Design review of a minibinder against a Rhodobacterales DUF4864 domain-containing protein

The binder covered a stretch of strands on the DUF4864 domain-containing protein from Rhodobacterales, along with a helical patch and neighboring loops. This surface mixed aromatic and aliphatic side chains with polar and charged ones.

Target sequence: MIRHYVITLILVLGVGLAGTPRAALAQSAPEIDNRVEATIAAQLEAFRAQDIPRAWSYASPLIQNLFGDQDQFARMVEQGYPMVWHPLTYRFGTARMTQTGVFQQVEVIDRDGQSHLLIYEMVEIAGDWRINGVHYMPQPPASV

Starting sequence of the 90-residue binder: GKELQPALMRIFDAYMKSQPYSESAWDDIEVFAKAMILLHAYYQNGKDKDLKEKAIAAMKELYDVIAASPNAEEEAEELLEVIEEVEAEN

Co-folded model of the target and the binder:
């Protein structure tokens, strides 16, 4: 499996672009927007503070429509993602560009000290990053 | 109806919890995300016929992933039920 930065745009203007090397396209692989991690951190901090309206505000329109209201959203997170509901700490791992946004790996440590590996599905809507899903990722074998 | 969206999410969550680590998990999540986006669009656009067909096709791709995986027979069965329910909607 080749890890690659997606989205290479080749713009041909019909005018000779002398000195534009072909290697520039490979070097211009898109960077992951640093606001992706900021958005995830903001929601995790909202859960840590039990600020449900704030945590809800980072959910995508799809997620908000799916659950209908903040109380149903909160119950789903509490029941299905207790490490997200009351995180002790978290750290960001690798990220992958997708056609719809970004998948961001996040390791969350729960209040019992247990590590959970999650993938946050992130979408950009009207210039704001929103959380469109959180997925359990199978844990890799322990490494030192 | 719309209750099929949270059902699809629960099925995929259970599938992911049942699987050993694999780099293909990123690809599985991508297949799921496509299916969920299309299913949501189908309901948001008045059960549009073209979106119905696209959502069903994407869920069948997800079925192929889950059905091929070990220890996921229940999740595959549940997904097939979701697909059949969407197929039957007017």
């Amino acid at each position: 499996m080749i890890r690659h930065y997606v989205i290479t745009l080749i713009l041909v203007l019909g005018v000779g672009l002398a000195g534009t090397p072909r290697a520039a396209l490979a070097q211009s692989a898109p960077e992951i927007d640093n606001r992706v991690e900021a958005t995830i951190a903001a929601q995790l901090e909202a859960f840590r503070a039990q600020d449900i309206p704030r945590a809800w505000s980072y959910a995508s329109p799809l997620i908000q429509n799916l659950f209908g209201d903040q109380d149903q959203f909160a119950r789903m997170v509490e029941q299905g993602y207790p490490m997200v509901w009351h995180p002790l700490t978290y750290r960001f791992g690798t990220a992958r560009m997708t056609q719809t946004g970004v998948f961001q790996q996040v390791e969350v440590i729960d209040r019992d000290g247990q590590s959970h590996l999650l993938i946050y599905e992130m979408v950009e809507i009207a210039g704001d990053w929103r959380i469109n899903g959180v997925h359990y990722m199978p844990q890799p074998p322990a490494s030192v | 109806g719309k209750e099929l969206q949270p059902a699809l999410m629960r099925i995929f969550d259970a599938y992911m919890k049942s699987q050993p680590y694999s780099e293909s998990a990123w690809d599985d999540i991508e297949v799921f995300a496509k299916a969920m986006i299309l299913l949501h669009a189908y309901y948001q656009n008045g059960k549009d016929k073209d979106l119905k067909e696209k959502a069903i096709a994407a869920m069948k791709e997800l079925y192929d992933v889950i059905a091929a995986s070990p220890n996921a027979e229940e999740e595959a069965e549940e997904l097939l039920e979701v697909i059949e329910e969407v197929e039957a909607e007017n």

The binder's first helix lay against target L66, Y81, Y136 and P138, and the following loop met target P138 through P140. Its second helix crossed the strands around target F103, I119 and H135 and reached L62 and N65. All structures and binding outcomes here were predicted from modeled interfaces, and none was measured.

Round 1 tried M36->F in the second helix, and predicted affinity was lower. The ring rested against target L62 as the methionine had, but binder M9 lost contact with target L66. The stiffer side chain may have disturbed the fit nearby.

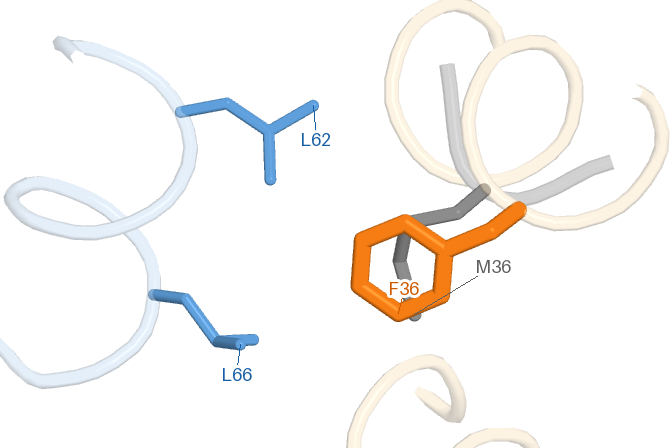
M36->F near target L62 and L66, with the old side chain gray, the new one orange and target residues blue. These views use one predicted model apiece and draw its polar contacts as dashes; the text follows the consensus of the predictions, so the two can differ.

In round 2, M16->Q/F32->I underperformed badly in silico. Binder M16 had nestled against target Y136 and P138, and binder F32 against target H135, but their replacements only grazed these partners. Binder H40 also lost its hydrogen bond to target N65. Looser packing at either substituted position could have been responsible.

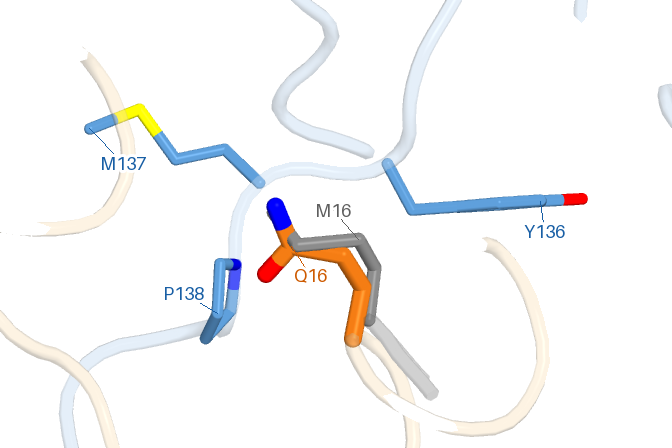
M16->Q beside target Y136, M137 and P138.

With Y21->R in the binder's loop, round 3 was predicted to bind worse. The tyrosine had lain along target P138, Q139 and P140. Arginine instead met target L117 and M137 and hydrogen-bonded to Q139, while binder H40 lost its bond to target N65. Aromatic rings stack well on prolines, which the new contacts apparently could not make up for.

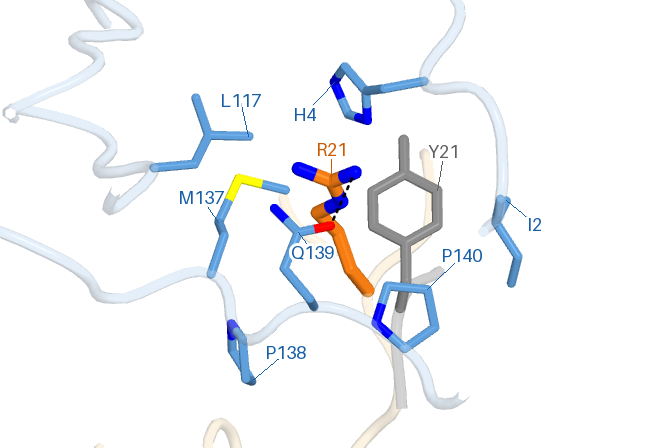
Y21->R with target L117, M137, P138, Q139 and P140.

Computed binding went down sharply in round 4 with I37->D/H40->M. Binder H40 had contacted target L62 and hydrogen-bonded to N65, whereas methionine leaned on target L66. Binder position 37 stayed marginal, but now held a negative charge where isoleucine had brushed target E121. Repulsion may have contributed, although the two substitutions were not separated.

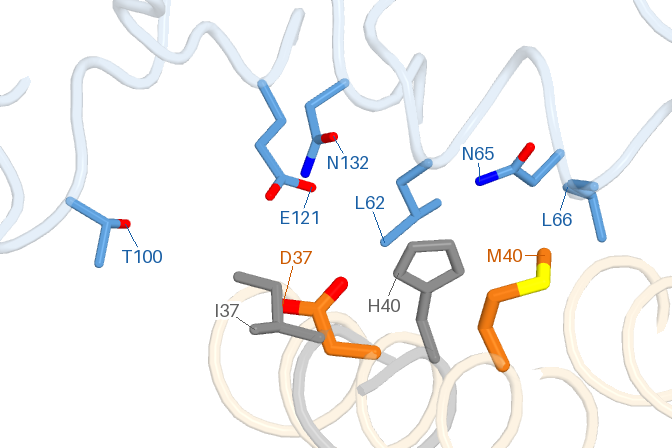
I37->D/H40->M among target L62, N65, L66, T100, E121 and N132.

Round 5 made I29->M, which underperformed in silico. Methionine kept the contacts with target F103, I119 and H135, yet binder D13, A25 and H40 lost interactions with target Y136, M137 and N65, respectively. The compact, branched isoleucine probably seated the second helix better than a long, flexible chain.

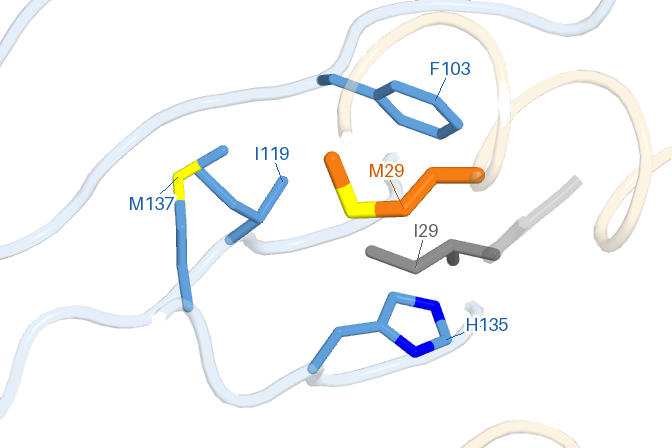
I29->M against target F103, I119, H135 and M137.

For F32->Q/A33->N in round 6, predicted affinity was lower. The asparagine reached target F103 and hydrogen-bonded to E121 and H135, but the glutamine kept little of the phenylalanine's contact with target H135. Binder M9 and H40 also lost interactions with the helical patch. These losses seemingly outweighed the new bonds.

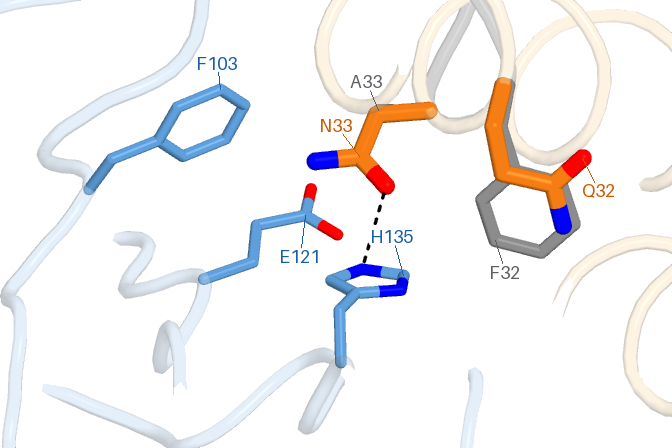
F32->Q/A33->N near target F103, E121 and H135.

Round 7 introduced P20->A/M36->A and was predicted to bind much worse. Binder position 20 only skimmed the target loop with either residue, while alanine at 36 no longer reached target L62. The bond from binder H40 to target N65 disappeared too. Lost hydrophobic contact and a more flexible binder loop were both plausible causes.

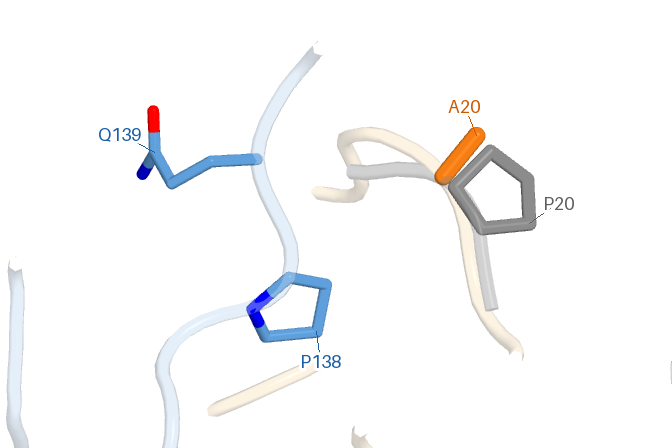
P20->A beside target P138 and Q139.

In round 8, I37->R outperformed the starting design in silico and became the parent sequence. Isoleucine had made only glancing contacts, whereas the longer arginine settled against target T100. Its charge may also have suited nearby target E121. Binder D13 lost contact with target Y136 and binder H40 lost its bond to target N65, so neither interaction appeared essential.

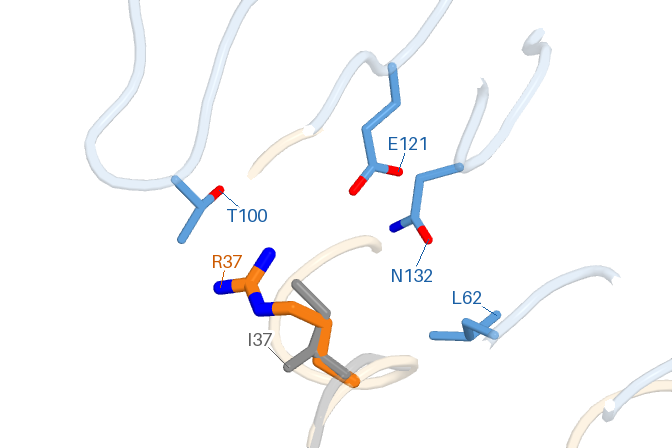
I37->R among target L62, T100, E121 and N132.

Round 9 added A33->S/N71->D, and computed binding went up, so both substitutions were carried forward. Alanine had scarcely reached target F103 and E121, while the serine hydroxyl formed a hydrogen bond to E121 with little added bulk. Binder loop position 71 had no lasting target contact before or after. Serine was the more visible explanation, but its effect was not isolated.

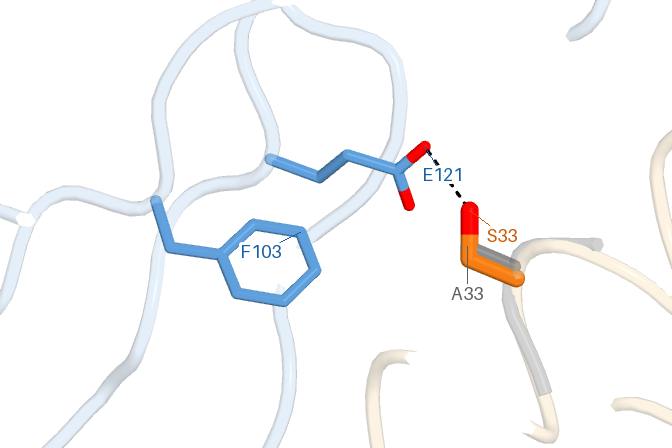
A33->S beside target F103 and E121.

Round 10 repeated M36->F on the new parent sequence, and predicted affinity was essentially unchanged. The ring contacted target L66 as well as L62. Binder R37 gained a salt bridge to target E121, and binder D13 and H40 met target Y136 and L66, but binder M9 again lost target L66. The substitution was not kept, and its cost seemed to depend on the surrounding sequence.

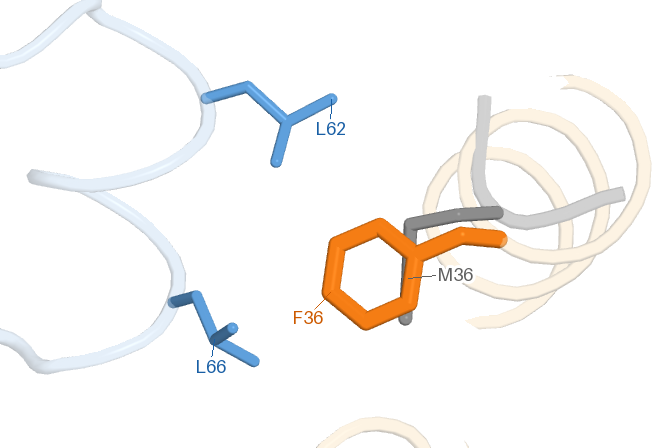
M36->F with target L62 and L66.

D13->F/R37->V underperformed in silico in round 11. Phenylalanine spread over target G80, Y81 and Y136 but could not keep the aspartate's hydrogen bond to Y81. Valine merely brushed target L62, falling short of T100 and E121. Either the missing bond or the missing arginine could have offset the added packing.

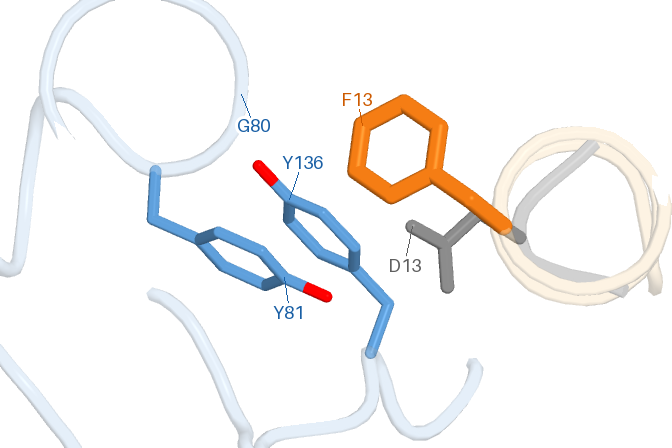
D13->F against target G80, Y81 and Y136.

Round 12 placed K17->L in the first helix, and the design was predicted to bind better. Leucine lay against target Y136 as lysine had, and binder D13 regained contact with that ring. An uncharged, hydrophobic side chain probably suited the aromatic surface better. The substitution joined the parent sequence.

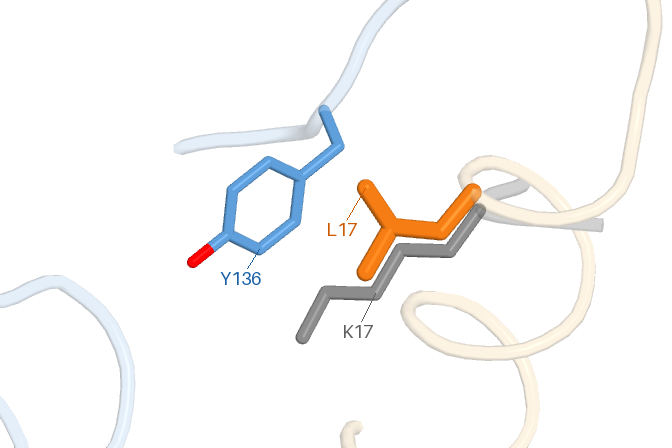
K17->L beside target Y136.

In round 13, Q5->L/L17->K sent computed binding steeply down. Leucine at binder position 5 kept only a faint contact with target L66. The restored lysine still met target Y136, but binder M16 came away from it, and a recovered bond from binder H40 to target N65 did not compensate. Undoing round 12 likely explained part of the drop.

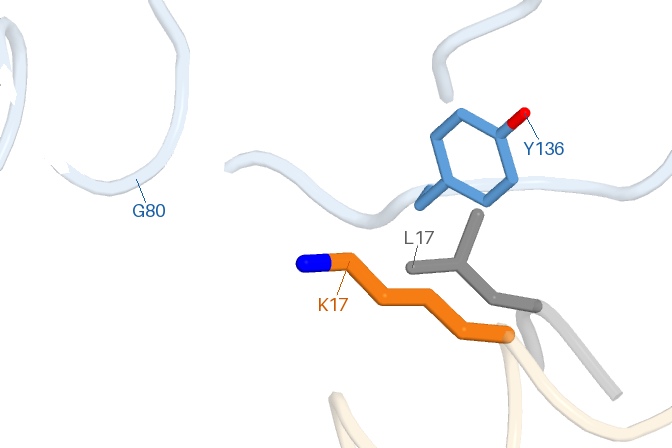
L17->K near target G80 and Y136.

Predicted affinity was far lower with I29->N in round 14. Asparagine held none of the isoleucine's contacts with target F103, I119 and H135, and the binder shifted on the target. Binder F12 picked up target H135, while binder M16, A25 and W26 lost target Y136, M137 and T94, respectively. This suggested that position 29 was a hydrophobic anchor for the whole arrangement.

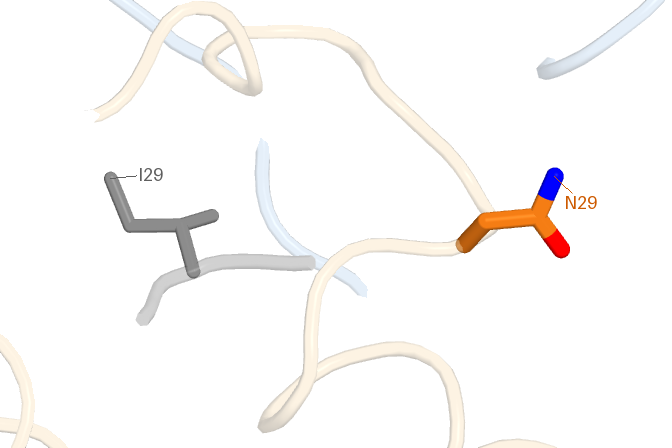
I29->N, with the old binder laid onto the new pose and no target residue close enough to draw.

Round 15 reversed a charge with E30->R, and computed binding stayed about level. Both side chains rested on target F103, presumably through their aliphatic stems. The salt bridge to target R96 passed from binder D27 to E23, and binder M9 and Y21 gained contacts with target M76 and P141. The parent sequence kept its glutamate.

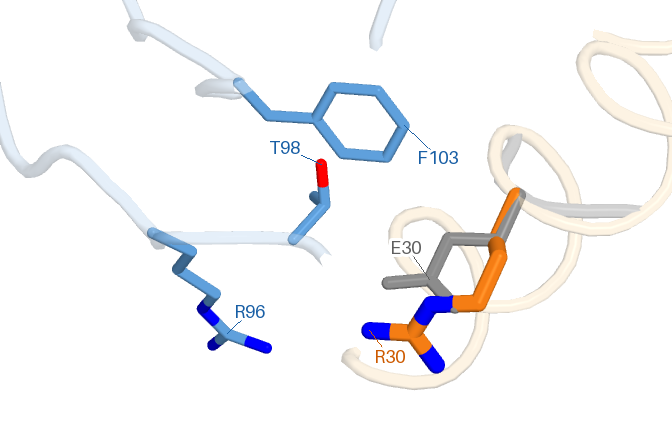
E30->R with target R96, T98 and F103.

With A25->D/I29->L, round 16 was predicted to bind far worse. Aspartate still met target M137, and leucine still met target F103, I119 and H135, though binder M16 lost target Y136. The contacts did little to explain so large a drop. A charge beside methionine or altered branching at the anchor might have been responsible.

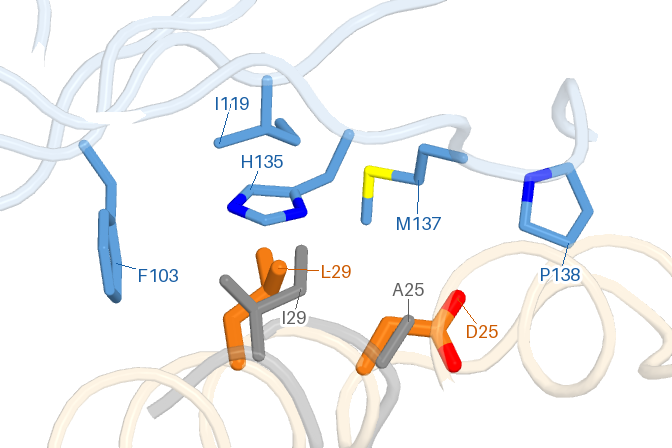
A25->D/I29->L among target F103, I119, H135, M137 and P138.

In round 17, D13->I/P20->I underperformed by a wide margin in silico. Neither isoleucine held a stable target contact, so the aspartate's bond to target Y81 and its contact with Y136 were gone. The binder moved, and its Q5, M9 and M16 left target L66, F67 and Y136, respectively. Either substitution could have unseated the first helix.

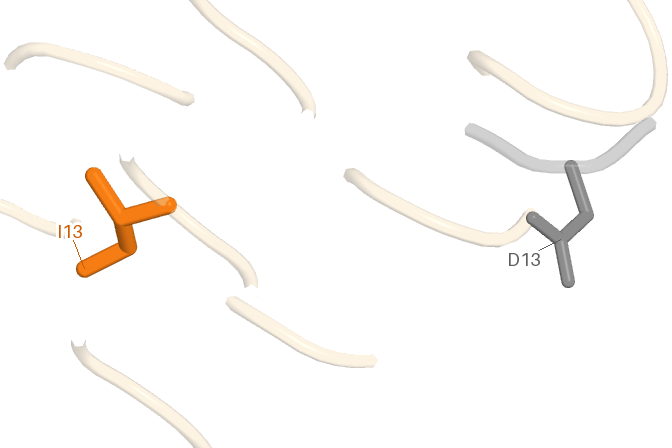
D13->I, with the old binder overlaid on the new pose and no target residue near enough to show.

Round 18 combined M9->A/R37->Q, and predicted affinity was lower. Alanine lacked the reach that had brought methionine against target F67. Glutamine exchanged the arginine's contact with target T100 for one with target I10 and a hydrogen bond to E121, which apparently did not repay the combined losses.

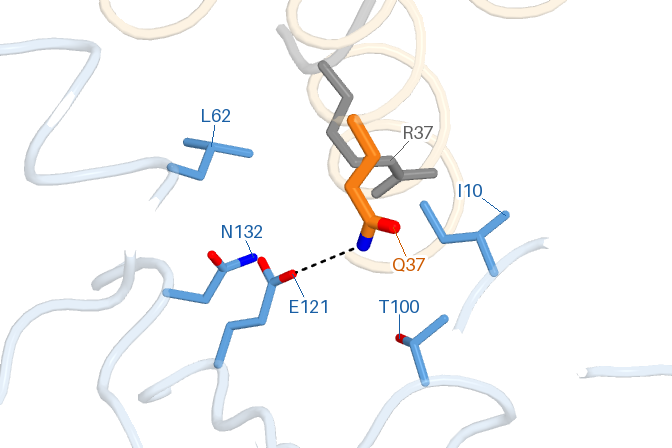
R37->Q among target I10, L62, T100, E121 and N132.

The best design was the parent sequence from round 12, carrying K17->L/A33->S/I37->R/N71->D. It was predicted to bind far better than the start, and its interface was modeled with confidence.

Final sequence: GKELQPALMRIFDAYMLSQPYSESAWDDIEVFSKAMRLLHAYYQNGKDKDLKEKAIAAMKELYDVIAASPDAEEEAEELLEVIEEVEAEN

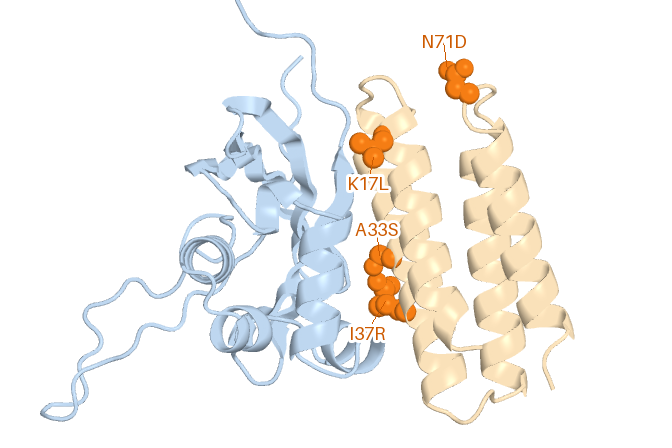
The final complex, with the target pale blue, the binder pale orange and the side chains that differ from the start as orange spheres.

Against this target, the predictions favored a hydrophobic center on the strands. Binder W26, never substituted, spanned target T94, R96, F103, Q105, I119 and M137. Isoleucine fared best at binder position 29, and binder F32 supplied a ring against target H135. Toward the edges, the favored binder had nonpolar M16 and L17 on target Y136, aromatic Y21 along the target's prolines, and sizable hydrophobic side chains at 9 and 36. Its polar residues had specific partners: D13 bonded to target Y81, the small S33 bonded to target E121, and the long R37 reached target T100. Binder position 30 tolerated either charge.

The predictions argued against polarity or a different shape at binder position 29, and against trading the ring at 21 for arginine. Less certainly, because the substitutions came in pairs, they disfavored aspartate at 25 or 37, alanine at 9 or 36, and replacing binder D13, M16, P20 or F32. New hydrogen bonds were not favored when they came at the expense of existing hydrophobic packing.